Designing a nanobody against a response regulator receiver protein

The target is a response regulator receiver protein from Maricaulis.

Target sequence: MRNRILIVDDDAVNREIFRWSLSGQCEIDELTSGVGAATRIVDVDYDLVVLDVMMPIVGGIEVVEDISRTRADLLPRILVVTAAMSQGLLEQLSPFPLAGVIERPYDPEQISKICEPFLNQH

Starting nanobody, numbered sequentially rather than by an antibody scheme: ELQLVESGGGLVQAGGSLTVSCAASGRTFSIIMSGWSRQAPGKERELVAVIVGESKINYADTVKGRFTISRDNAKNTLYLQMNSLKPEDTAMYYCAAIILTRTYERYWGQGTQVTVSG

Predicted starting complex, target first:
């Protein structure tokens, strides 16, 4: 059985970076917006969620906040990504025990390293 | 600027083999990923094979064991060797690359048609 990963990002190239780097190693689902993302995360047992911060309508921080109120036990499976790391963002996210907060652009060979702790061979 | 030009598509019988090529020119030193996608009529474009960074290779499950991706860095050319071809492999095959400058930029070639008959 392969691990399942969800990519939530409204930018197709940002999603492609993950899809291309992890293809063949796991099952990859994608959402192109934050709308409905919290529901999907609660309803599906993803091993890792890669969640962009800046999305129209429902942003990544709102998704994290929704999860914290409904299934806070899932927060350690959420890796937040952003193009614009700031002290303010880190303070907003500090109450949440997330998998991590990372800033793009990434070295694509590093994506497997970032995701590996959340993937296994079950 | 990166330019990608595919070649080598054509008509082949089921069970046959074909190699398509993609020549890259321009900012080839900035390529961080390159690969092949395909699009059959009425279907969405799907990733077939990709080289990530220097040497990590991923394949779609539908082509594992039949297709081989390789790269000749001296010629800036990407190859896809397709063996045991099936009618379901009929598609326009697109070379793709992602470069990293200040941001990620994706480039596609114009595509090369592969048609598998029989």
């Amino acid at each position: 059985m392969r691990n399942r990963i969800l990519i939530v990002d409204d930018d197709a190239v940002n999603r492609e970076i993950f899809r291309w780097s992890l293809s063949g190693q796991c099952e990859i689902d994608e959402l192109t917006s934050g709308v409905g993302a919290a529901t999907r995360i609660v309803d599906v047992d993803y091993d890792l969620v890669v969640l962009d911060v800046m999305m129209p309508i429902v942003g990544g921080i709102e998704v994290v906040e929704d999860i914290s109120r409904t299934r806070a036990d899932l927060l350690p499976r959420i890796l937040v990504v952003t193009a614009a790391m700031s002290q303010g963002l880190l303070e907003q996210l500090s109450p949440f025990p997330l998998a991590g907060v990372i800033e793009r652009p990434y070295d694509p060979e590093q994506i497997s390293k970032i995701c590996e702790p959340f993937l296994n061979q079950h | 600027e990166l330019q990608l030009v595919e070649s080598g598509g054509g008509l082949v019988q089921a069970g046959g083999s074909l190699t398509v090529s993609c020549a890259a020119s321009g900012r080839t030193f900035s390529i961080i990923m390159s690969g092949w996608s395909r699009q059959a009529p009425g279907k969405e474009r799907e990733l077939v094979a990709v080289i990530v960074g220097e040497s990590k290779i991923n394949y779609a499950d539908t082509v594992k064991g039949r297709f081989t991706i390789s790269r000749d860095n001296a010629k800036n050319t990407l190859y896809l060797q397709m063996n045991s071809l099936k009618p379901e492999d009929t598609a326009m095959y697109y070379c793709a690359a992602i470069i990293l400058t200040r941001t990620y930029e994706r480039y596609w070639g114009q595509g090369t048609q592969v048609t598998v008959s029989g």

Nothing here is measured in a lab: the structures and the effects of mutations are all computed predictions.

1. What happens on changing the binder's serine 34 to glycine? This CDR1 serine only grazes target Trp20. The calculation disfavors the candidate, so the starting design remains the parent, the best design so far. No reliable binding pose emerges. So faint a contact hardly explains the result, though glycine may loosen the local backbone.

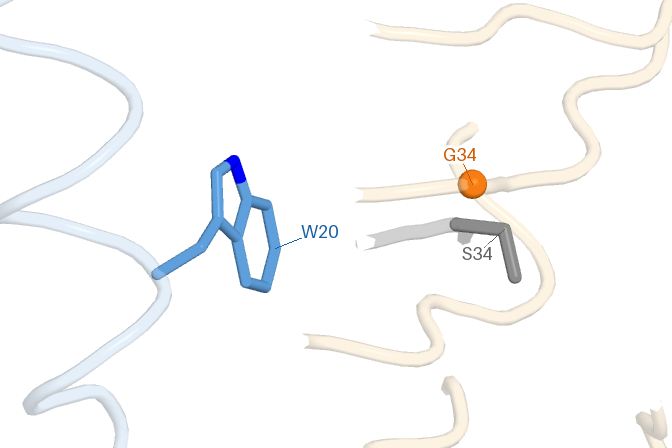
Serine 34 to glycine is shown by target Trp20, with the old side chain in gray, the new in orange and target residues in blue. Each close-up shows one of several predicted models, with close polar atoms joined by dashes; some don't hold up in repeat predictions, and the text doesn't count them.

2. How does valine 50 to tyrosine fare? This CDR2 valine rests against target Trp20. The mutation is predicted to impair binding severely, and the parent stays. The model cannot place the candidate with confidence, perhaps because a large ring does not fit where the compact valine meets the tryptophan.

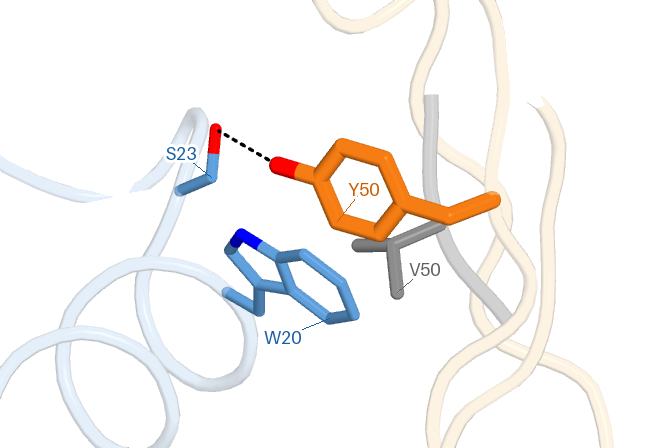
Valine 50 to tyrosine is shown with target Trp20 and Ser23.

3. What about methionine 33 to lysine together with leucine 100 to valine? The CDR1 methionine touches target Ile17, Trp20 and Pro108, and the CDR3 leucine touches target Pro105. The predicted effect is strongly negative, with no dependable pose. A charge among nonpolar residues is probably costly, and valine has less reach, but this candidate cannot separate the two effects.

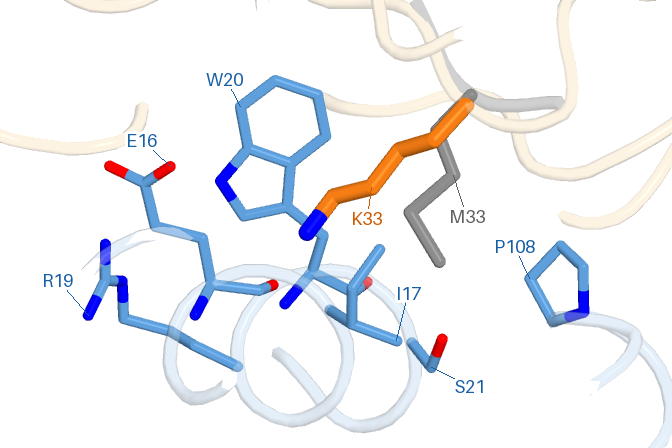
Methionine 33 to lysine is overlaid on the parent's pose, near target Ile17, Trp20 and Pro108.

4. What follows from isoleucine 98 to valine plus tyrosine 104 to leucine, both in CDR3? The isoleucine lies against target Ile17 and Trp20. The tyrosine contacts target Ile17 and Pro105 and hydrogen-bonds to the backbone of target Tyr106. The pair is expected to hurt greatly, and no convincing complex forms. Both side chains shrink and a hydroxyl disappears, so lost packing or hydrogen bonding could be responsible.

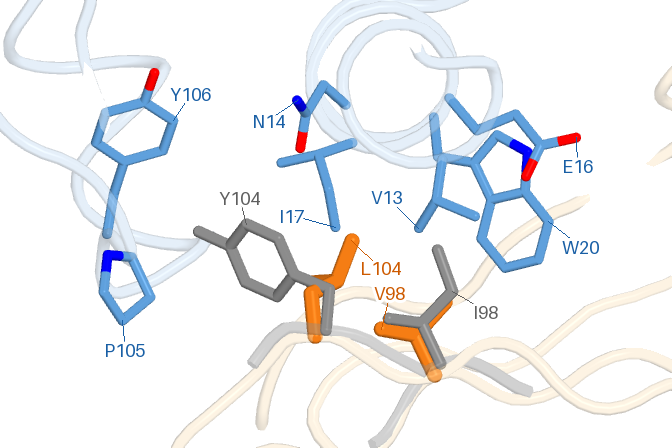
Isoleucine 98 to valine and tyrosine 104 to leucine are overlaid on the parent's pose, near target Ile17, Trp20, Pro105 and Tyr106.

5. How does the model judge isoleucine 32 to phenylalanine with lysine 56 to glutamine? The CDR1 isoleucine touches target Pro108, while the CDR2 lysine hydrogen-bonds to target Ser112 and the backbone of target Ser21. The calculation favors this candidate, which becomes the parent. Binder Phe32 spreads across target Ile17, Tyr106, Asp107 and Pro108. Binder Gln56 keeps the lysine's bonds and adds packing and a backbone hydrogen bond with target Glu109, to which binder Ser55 now also bonds. Broader ring contact and a richer polar network may both contribute.

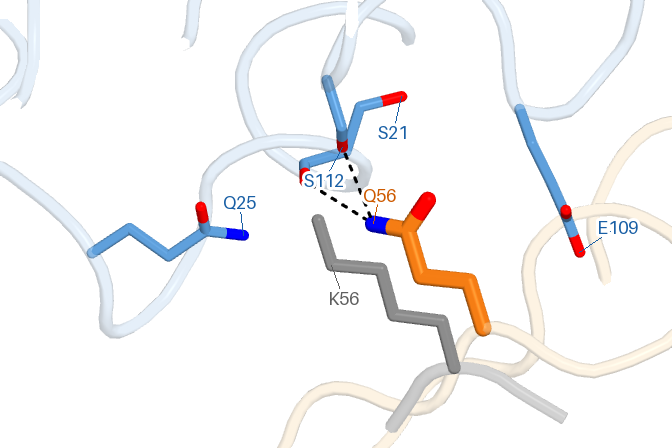
Lysine 56 to glutamine is shown with target Ser21, Glu109 and Ser112.

6. What comes of combining glycine 53 to alanine, asparagine 58 to aspartate and leucine 100 to proline? In CDR2, the glycine skims target Pro108 and Glu109, and the asparagine hydrogen-bonds to the backbone of target Trp20 and Ser21 while touching target Ser23. The leucine meets target Pro105. By the model, this candidate is far less likely to bind, and its pose is uncertain. Aspartate lacks the amide's hydrogen-bond donor, and either other mutation could distort a loop.

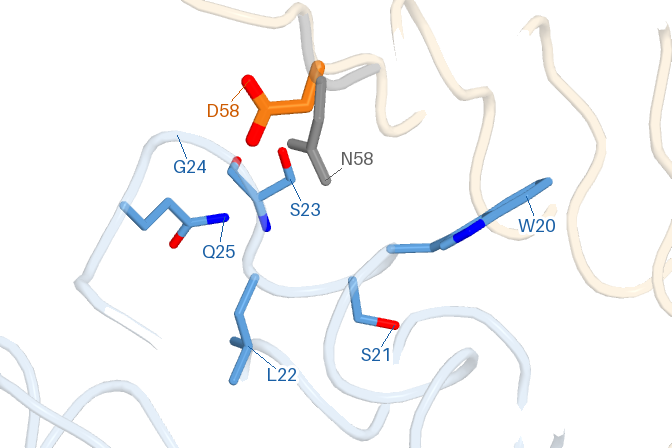
Asparagine 58 to aspartate is overlaid on the parent's pose, near target Trp20, Ser21 and Ser23.

7. What is the effect of methionine 33 to alanine with glutamate 54 to proline? In this parent the methionine contacts target Ile17 and Trp20, and the CDR2 glutamate only brushes target Glu109. The pair is heavily disfavored and yields no trustworthy pose. Proline may strain CDR2, or the smaller alanine may leave a gap; neither is tested alone here.

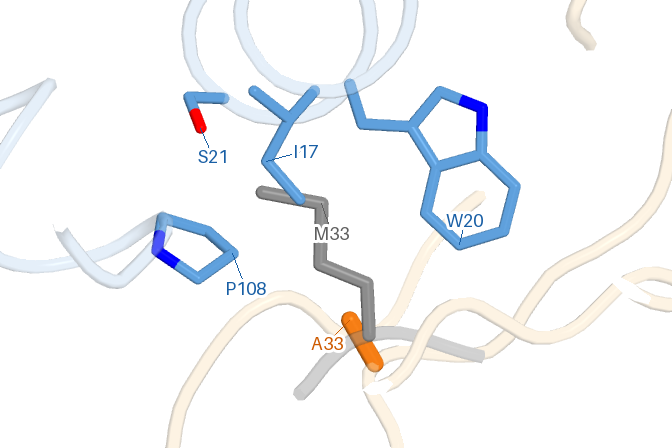
Methionine 33 to alanine is shown with target Ile17, Trp20 and Pro108.

8. What if methionine 33 to alanine comes with glutamine 56 to lysine and arginine 106 to valine? The methionine touches target Ile17 and Trp20, the glutamine bonds to target Ser21, Glu109 and Ser112, and the CDR3 arginine forms a salt bridge with target Glu16. The combination is expected to hurt and is dropped. Binder Ala33 retains only target Trp20, and binder Val106 trades the bridge for contact with target Val13. Binder Ser55 and Lys56 let go of target Glu109, and binder Phe32 loses target Tyr106. Any of these losses might matter.

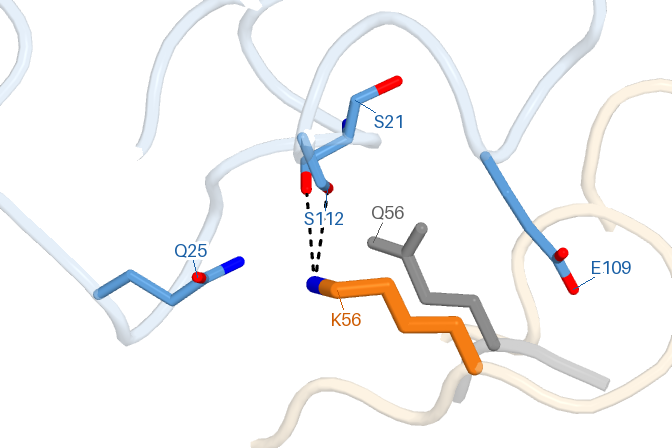
Glutamine 56 to lysine is shown with target Ser21, Glu109 and Ser112.

9. How does phenylalanine 32 to histidine compare with the parent? The phenyl ring covers target Ile17, Tyr106, Asp107 and Pro108. The predicted effect is negative. Histidine reaches only target Pro108, which binder Met33 now touches too. Target Glu109 loses its bonds to binder Ser55 and its packing with binder Gln56. A smaller, more polar ring seems to suit this patch less well and may unsettle neighboring CDR2.

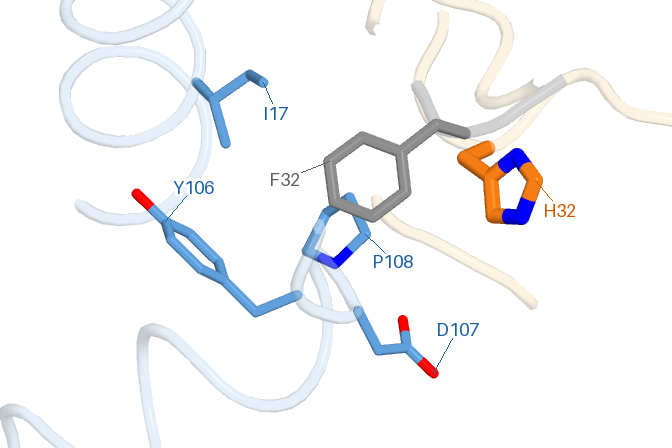
Phenylalanine 32 to histidine is shown with target Ile17, Tyr106, Asp107 and Pro108.

10. What does asparagine 58 to glutamine do? The asparagine bonds to the backbone of target Trp20 and Ser21 and leans on target Ser23. This mutation is predicted to impair binding. Glutamine sits against target Gln25 instead, while binder Ser55 loses a bond to target Glu109 and binder Ile98 leaves target Ile17. The extra carbon probably carries the amide past its backbone partners.

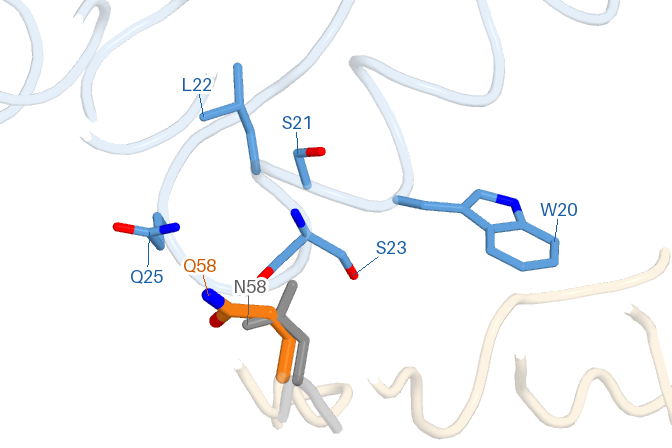
Asparagine 58 to glutamine is shown with target Trp20, Ser21, Ser23 and Gln25.

11. And asparagine 58 to leucine? The residue replaced is the same amide, bonded to the target backbone at Trp20 and Ser21. The calculation disfavors this candidate sharply and settles on no clear pose. Leucine is similar in size, but its side chain cannot hydrogen-bond, which suggests that the site needs asparagine's chemistry as well as its length.

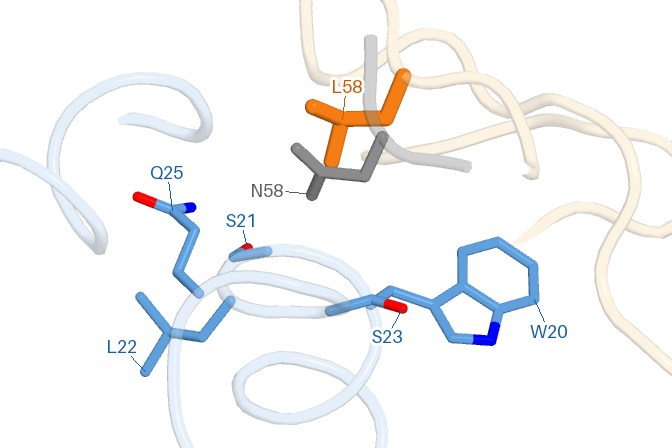
Asparagine 58 to leucine is shown with target Trp20, Ser21 and Ser23.

12. Where does serine 34 to asparagine lead? The serine makes only glancing contact with target Trp20. By the model, the candidate is less likely to bind. Asparagine is just as marginal a contact. Binder Ile98 gains target Glu16, but packing is lost between binder Gln56 and target Glu109, and between binder Tyr104 and target Arg104. The effect may be indirect, through small shifts of the loops.

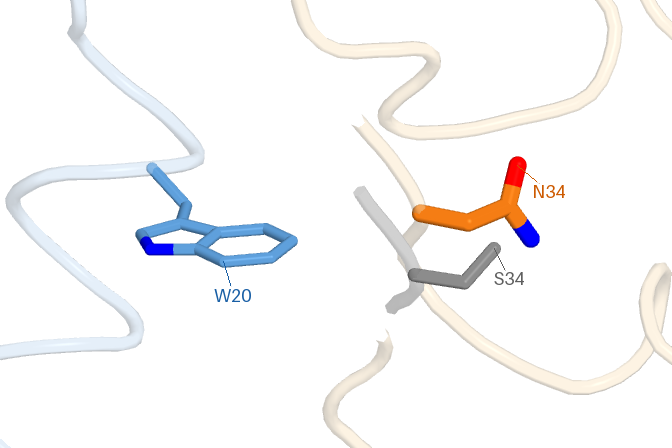
Serine 34 to asparagine is shown beside target Trp20.

13. What results from serine 34 to methionine, glutamate 105 to lysine and arginine 106 to leucine? The serine grazes target Trp20, the CDR3 glutamate has no lasting target contact, and the arginine pairs with target Glu16. The predicted effect is strongly positive, and all three mutations pass into the new parent. Binder Leu106 nestles against target Val13 and Trp20, while binder Met34 and Lys105 merely brush target Trp20 and Val13, respectively. Nonpolar packing may be worth more here than the salt bridge, but no single mutation can be credited.

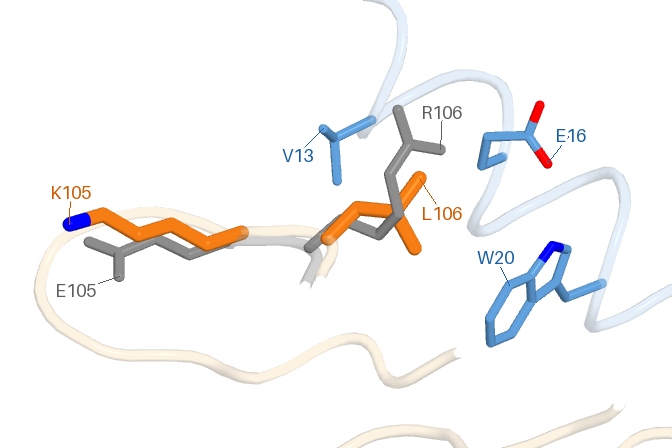
Arginine 106 to leucine and glutamate 105 to lysine are shown with target Val13, Glu16 and Trp20.

14. How does leucine 100 to valine fare alone? The leucine lies against target Pro105. The mutation is expected to hurt, so leucine stays. Valine scarcely reaches the proline, and is probably too short to maintain this nonpolar contact.

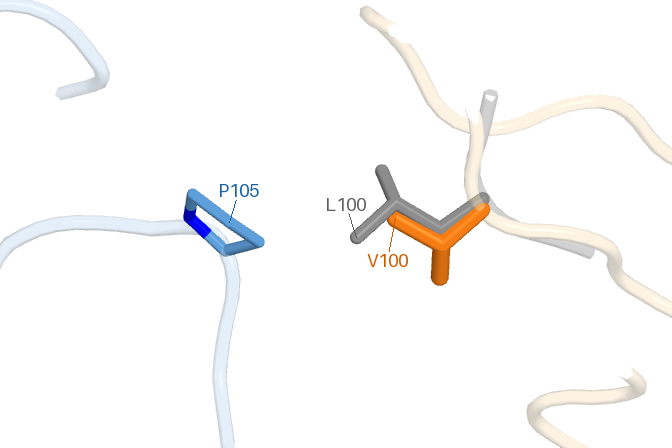
Leucine 100 to valine is shown beside target Pro105.

15. What happens with tyrosine 104 to phenylalanine? The tyrosine contacts target Ile17, Arg104, Pro105 and Tyr106, and hydrogen-bonds to that last residue's backbone. The model finds binding far less likely and offers no reliable pose. Only the hydroxyl is removed, so its hydrogen bond appears to be an important anchor for CDR3.

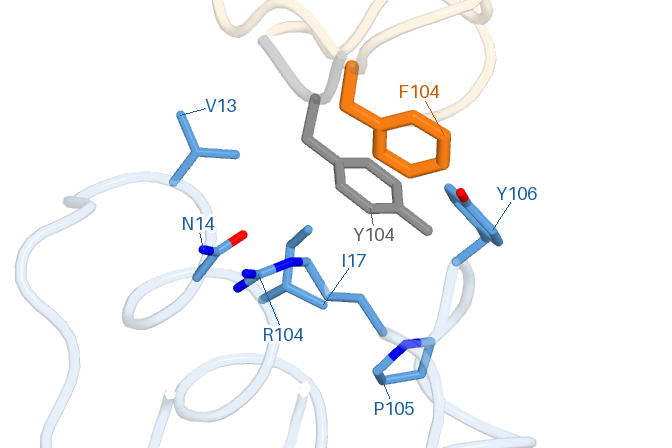
Tyrosine 104 to phenylalanine is shown with target Ile17, Arg104, Pro105 and Tyr106.

16. What about phenylalanine 32 to threonine, glycine 53 to leucine and leucine 106 to tyrosine together? The phenylalanine touches target Ile17, Tyr106 and Pro108, the glycine skims target Pro108, and the leucine meets target Val13 and Trp20. The set is predicted to impair binding greatly, leaving the pose unresolved. Threonine offers less surface, and the two bulkier residues may crowd the interface; their shares are unknown.

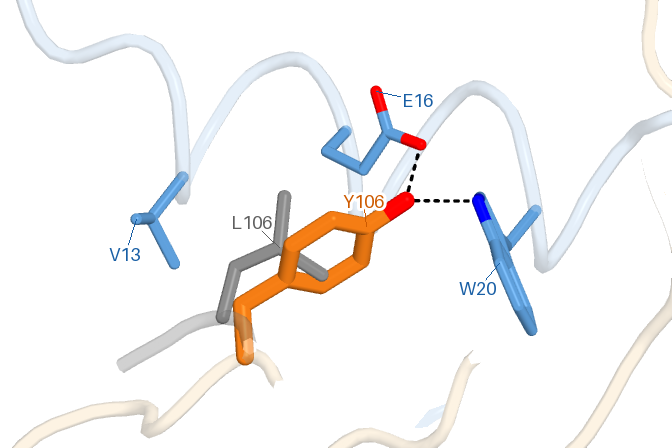
Leucine 106 to tyrosine is shown with target Val13, Glu16 and Trp20.

17. How do phenylalanine 32 to tryptophan and glutamine 56 to tyrosine work out? The phenylalanine rests on target Ile17, Tyr106 and Pro108, and the glutamine bonds to target Ser21, Glu109 and Ser112. The pair is strongly disfavored, with no credible complex to inspect. Tryptophan may be too large, or tyrosine may disrupt the amide's hydrogen bonds.

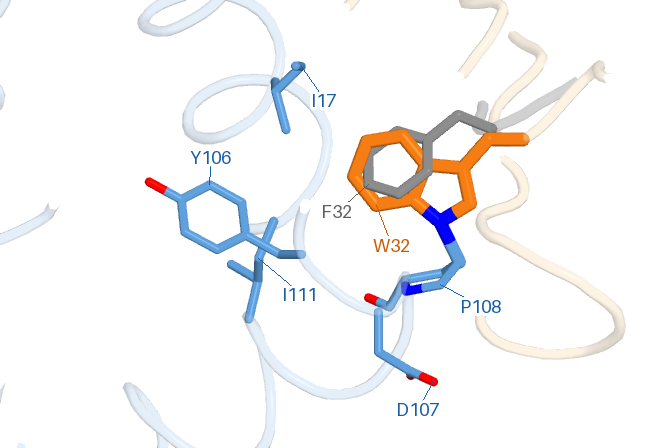
Phenylalanine 32 to tryptophan is shown with target Ile17, Tyr106, Pro108 and Ile111.

18. What does methionine 33 to alanine do by itself? The methionine contacts target Ile17 and Trp20. The mutation is predicted to improve binding and is kept. Alanine still touches target Trp20, and binder Glu54 gains a backbone hydrogen bond with target Glu109. A smaller side chain may let CDR2 settle closer. The losses in candidates 7 and 8 may therefore reflect their other mutations or their different parent.

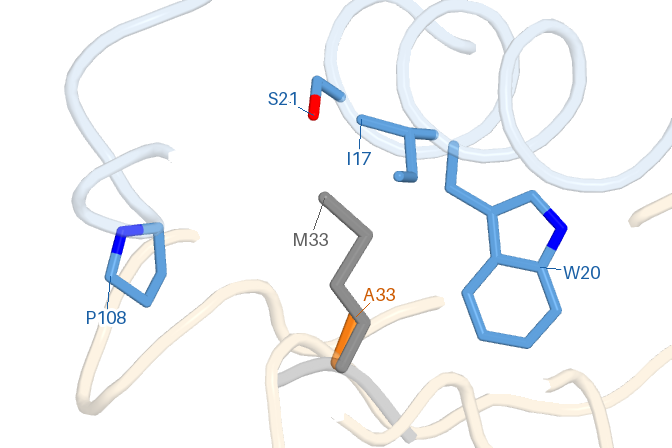
Methionine 33 to alanine is shown with target Ile17, Trp20, Ser21 and Pro108.

Candidate 18 is the best design overall, with a confidently modelled interface, and the calculation favors it far above the start. Its new residues are Phe32, Ala33, Met34, Gln56, Lys105 and Leu106.

Final sequence: ELQLVESGGGLVQAGGSLTVSCAASGRTFSIFAMGWSRQAPGKERELVAVIVGESQINYADTVKGRFTISRDNAKNTLYLQMNSLKPEDTAMYYCAAIILTRTYKLYWGQGTQVTVSG

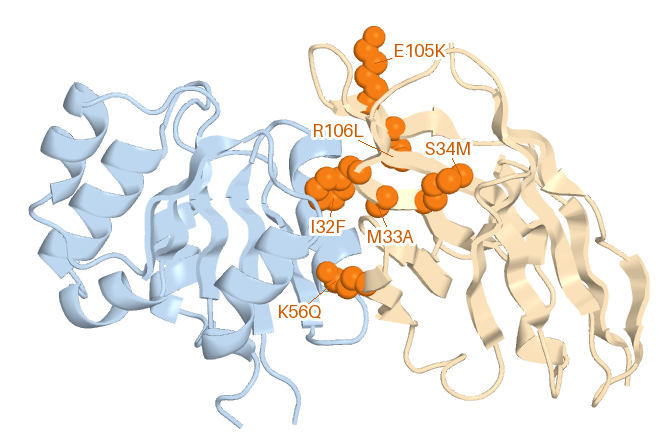
The whole final complex shows the target in pale blue, the binder in pale orange and side chains that differ from the start as orange spheres.

For this target, the predictions favor nonpolar cover over its helix residues Val13, Ile17 and Trp20. Binder Ala33, Leu47, Val50, Ala96, Ile98 and Leu106 surround the tryptophan with small or medium aliphatic side chains, although Leu106 is favored only as a set with Met34 and Lys105. At the target's loop, they favor binder Phe32 against target Pro108, and a leucine's reach at binder position 100 for target Pro105.

They also favor precisely placed polar groups: binder Asn58 for the target backbone at Trp20 and Ser21, binder Tyr104 for the backbone of target Tyr106, and binder Glu54, Ser55 and Gln56 around target Glu109.

In the binder, the single mutations argue against tyrosine at 50, histidine at 32, glycine or asparagine at 34, glutamine or leucine at 58, valine at 100 and phenylalanine at 104. Lysine at 33, loop prolines and larger rings at 32, 56 or 106 are also suspect, though they appear only in disfavored combinations.